# A minibinder for the Mycoplasma DnaD N-terminal domain-containing protein

Target sequence: MIEKLLENGLLSKKKLLLEHYKKIELTDSQVLIILIIMHINDQTKKMTTPSLLARYMNLSADEIENELQMLVEKDLIEIKPRYIDFAKLFKKIALISWELHNIQTNKDFFDQLENKLSSKLNDNQKIELSKLINQSVIKNQVLELADELKPANFDNLIQTLYQELNLNNQTINHLSQFDWLDD

Starting binder: MSEEEKKEIKELYRNLIRLFFRAEDLQAEVMEELEESGEASEEERERIDRAFDDVIDAIYALIEAAKALL

All structures and outcomes here are computed predictions, not measurements, and real binding may differ.

## The central interface and the second helix

The first candidate puts D25T into the first helix of the starting binder, which serves as the parent. Once D25T is in the sequence, predicted affinity is lower. The aspartate rests against target T49 and hydrogen-bonds to both T49 and S51, whereas threonine only grazes this patch. Other contacts shift along the helix, but the lost hydrogen bonds are the likeliest cost. D25 stays.

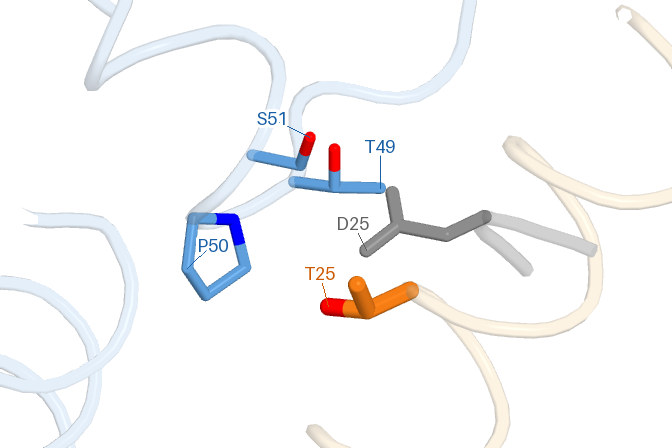
D25T beside target T49, P50 and S51, with the old side chain gray, the new one orange and target residues blue. Each close-up shows one of several predicted models, with close polar atoms joined by dashes; the discussion ignores those that don't recur across predictions.

E64Q, on the binder's second helix, is worth a look because it doesn't move predicted binding. Neither side chain makes a lasting contact with the target, which probably explains why removing the charge matters so little. The parent is unchanged.

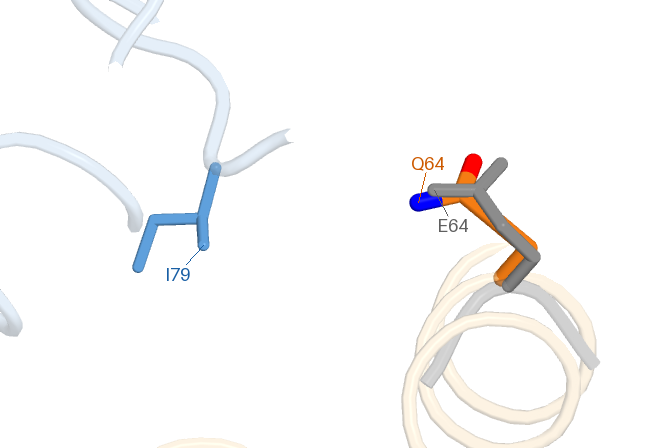
E64Q, shown with target I79.

For the binder carrying F21E, modelled association is strongly disfavored relative to the parent. The phenylalanine ring sits against target T49, P50, L68 and I79, a largely nonpolar patch. With glutamate, the binder cannot be placed reliably on the target. A likely reason is that burying a carboxylate strips away its water without supplying an opposite charge. F21 stays.

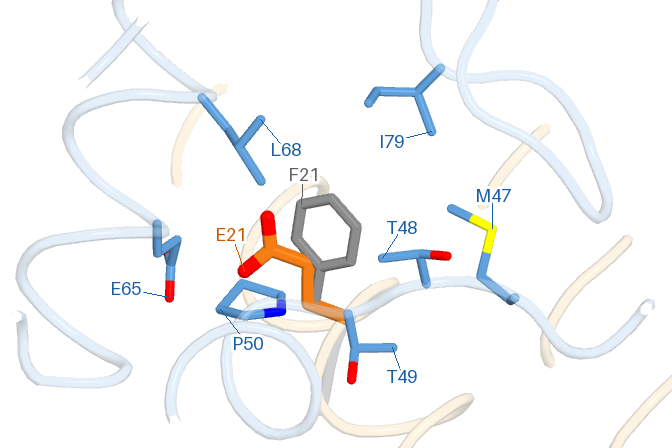
F21E laid onto the parent's pose, with target M47, T48, T49, P50, E65, L68 and I79.

## Around target V72 and P81

With Y13R in the first helix, affinity is expected to be higher. The tyrosine leans on target V72, while arginine only brushes V72 and E73. Elsewhere, binder R14 gains a hydrogen bond to target N66 and binder I17 settles against V72, but the salt bridges from binder R22 and D57 to target D62 and R82, respectively, disappear. This mixed exchange doesn't clearly explain the gain. The candidate becomes the parent.

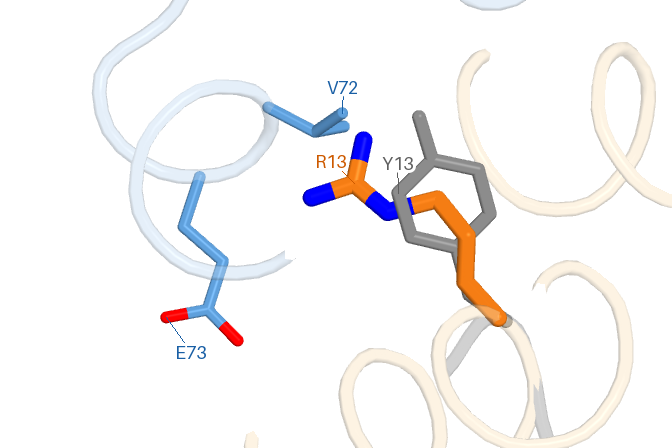
Y13R beside target V72 and E73.

D57Y, on the second helix, deserves attention because it improves predicted binding. In the current parent, the aspartate merely skims target P81. Tyrosine lies against that proline and hydrogen-bonds to target R82. Aromatic rings pair well with the ring of proline, so better coverage of this loop plausibly accounts for the gain. D57Y is carried forward with Y13R.

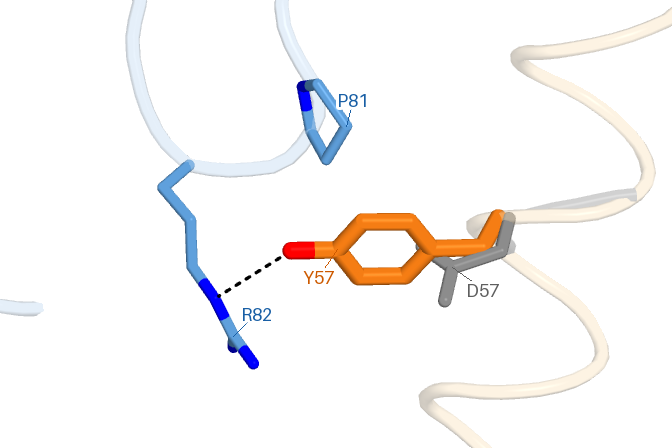
D57Y beside target P81 and R82.

For the candidate carrying R14H, computed association is disfavored relative to the parent. Histidine preserves this first-helix position's packing and backbone hydrogen bond with target Q69. However, it loses arginine's hydrogen bond to target N66 and salt bridge with E73, presumably because it is shorter and mostly uncharged. R14 stays.

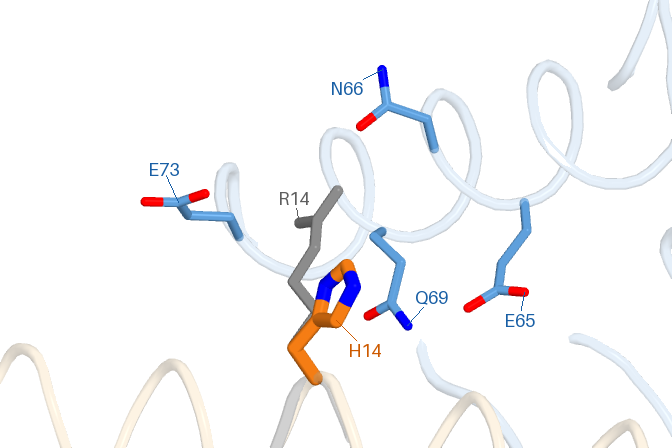
R14H with target E65, N66, Q69 and E73.

Once Y60F is in the second helix, predicted affinity is essentially unchanged. Both rings lie against target K80 and P81, suggesting that the tyrosine hydroxyl adds little here. The parent keeps Y60.

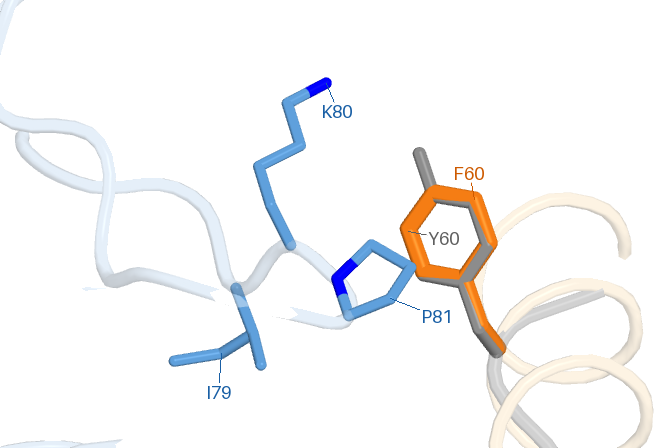
Y60F with target I79, K80 and P81.

I17H, on the first helix, is worth examining because it severely impairs modelled binding. Isoleucine fits against target Q69, V72 and I79. Histidine touches the same residues and even adds a hydrogen bond to Q69. Meanwhile, binder R14 loses its bond to target N66, and binder F20 trades target M47 for K80. A polar ring probably suits this partly nonpolar surface poorly and unsettles its neighbors, outweighing the new bond. I17 stays.

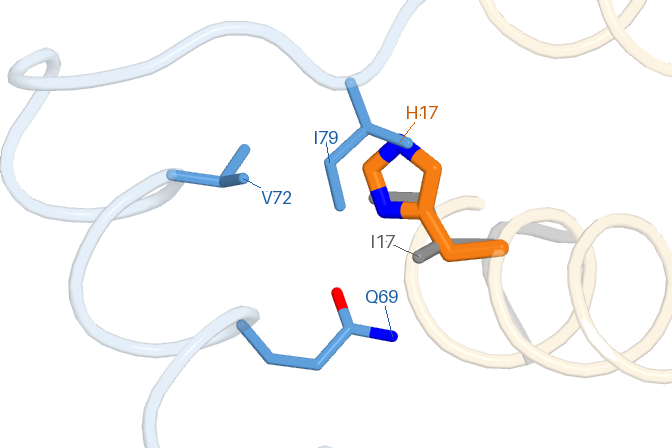
I17H with target Q69, V72 and I79.

## From target M47 to S51

With F21W, predicted association is on par with the parent. In this parent, phenylalanine contacts target T49, P50 and L68. Tryptophan keeps those and also reaches E65, Q69 and I79, while binder F20 loses touch with target M47. The site seems to accept a larger ring without rewarding it, and F21 is retained.

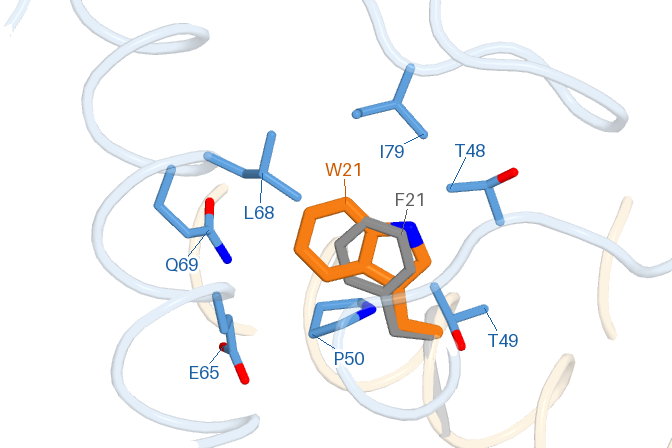
F21W with target T48, T49, P50, E65, L68, Q69 and I79.

Once D25R is in the sequence, expected affinity is far lower. Where aspartate hydrogen-bonds to target T49 and S51, arginine leaves the binder without a dependable predicted placement. Taken with D25T, this suggests that those target hydroxyls favor a compact carboxylate to accept their hydrogen bonds, a role that a long, positive side chain cannot fill. D25 stays.

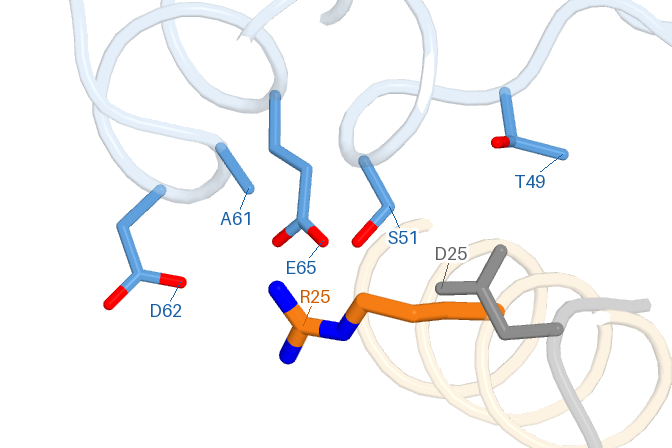
D25R with target T49, S51, A61, D62 and E65.

E24H, on the first helix, merits a look because it strengthens predicted binding. Like glutamate, histidine rests on target M47, but it also hydrogen-bonds to the backbone of target P81. A proline backbone can only accept such a bond, and histidine can donate one where charged glutamate cannot. That is probably the source of the gain. E24H joins Y13R and D57Y in the parent.

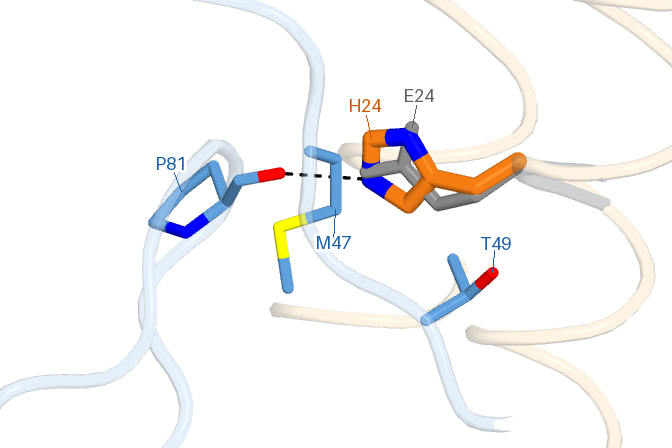
E24H with target M47, T49 and P81.

## The binder's periphery and the target helix around E65

For the binder carrying A66V, modelled association is about level with the parent. Neither alanine nor valine steadily engages the target from this second-helix position, so the added bulk apparently has nothing to act on. A66 is retained.

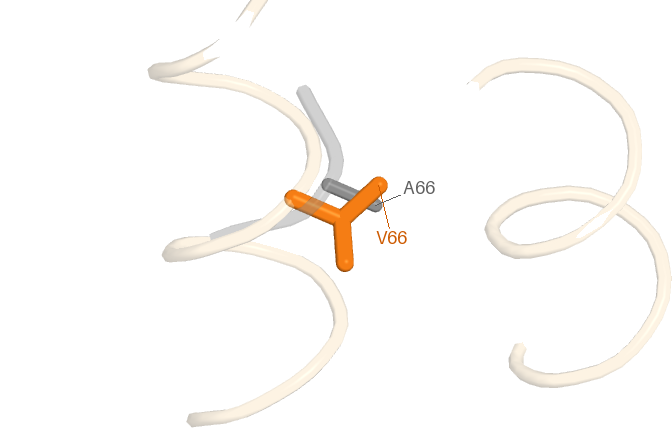
A66V, with no target residue near enough to be drawn.

With R18S in the first helix, predicted affinity stays about the same. Arginine lies along target E65 and forms a salt bridge with it. Serine offers E65 a hydrogen bond instead, and binder F21 gains contact with the same glutamate. These replacements may offset the loss. The parent keeps R18.

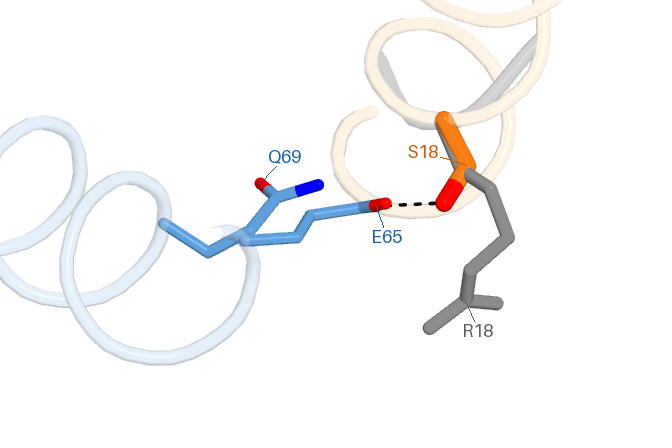
R18S with target E65 and Q69.

F21A is worth a look because it weakens computed binding. Alanine still touches target T49 but no longer reaches P50 or L68, and binder I17 loses contact with target I79. A methyl group probably leaves the nonpolar patch underfilled, which appears less costly than placing glutamate's charge there. F21 stays.

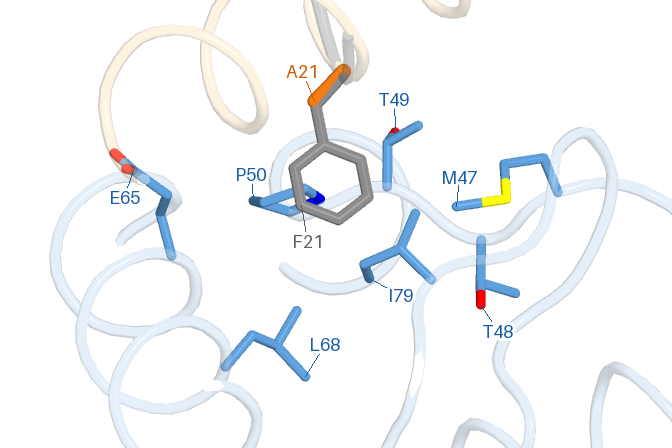
F21A with target M47, T48, T49, P50, E65, L68 and I79.

For the candidate carrying R18K, predicted association is on par with the parent. Lysine reproduces both the packing and the salt bridge with target E65, as one might expect of another long, positive side chain. R18 is retained.

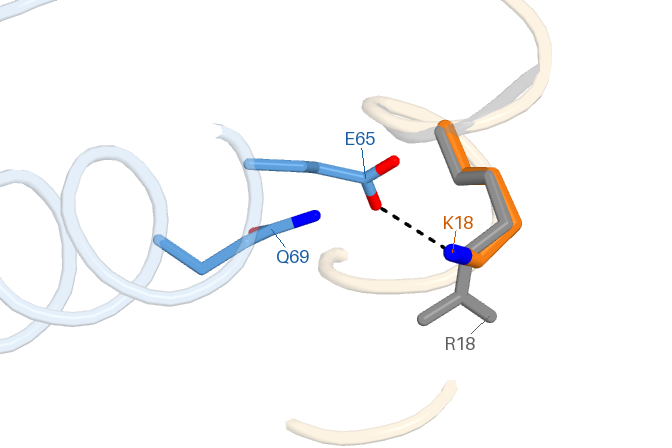
R18K with target E65 and Q69.

Once I17R is in the sequence, modelled affinity is lower. Arginine keeps contact with target Q69 and V72, adding a hydrogen bond to Q69 and a salt bridge with E73, but gives up isoleucine's contact with I79. Binder F21 trades target L68 for I79, and binder K67 loses its salt bridge with target E78. As with histidine, new polar bonds seem not to repay the loss of a snug nonpolar fit. I17 stays.

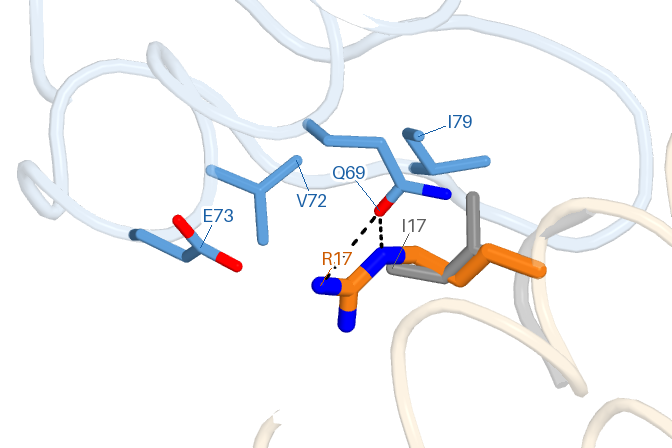
I17R with target Q69, V72, E73 and I79.

## The whole interface

The best design carries Y13R, E24H and D57Y, and is predicted to bind far better than the starting binder.

Final sequence: MSEEEKKEIKELRRNLIRLFFRAHDLQAEVMEELEESGEASEEERERIDRAFDDVIYAIYALIEAAKALL

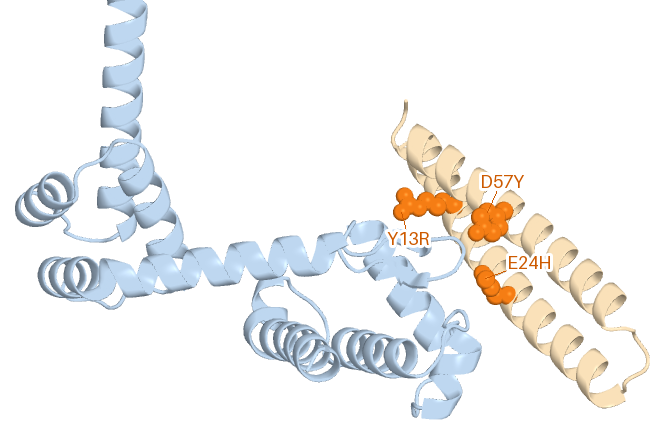
The final complex, with the target pale blue, the binder pale orange and side chains that differ from the start as orange spheres.

The predictions favor a nonpolar center on the binder's first helix: isoleucine at 17 against target V72 and I79, and an aromatic ring at 21 against target P50 and L68. Around it, they favor well-matched polar groups: arginine at 14 for target N66 and E73, histidine at 24 for the target's P81 backbone, and aspartate at 25 for target T49 and S51. Arginine is preferred to tyrosine at 13, for unclear reasons.

On the second helix, they favor tyrosine at 57 against target P81, although its hydrogen bond to R82 does not persist in the final complex. Either tyrosine or phenylalanine serves at 60, and binder positions 18, 64 and 66 tolerate the substitutions tried.

The predictions argue against shrinking or charging position 21, trading away the polar bonds of binder R14 or D25, and putting a polar side chain at 17, even one that gains a hydrogen bond.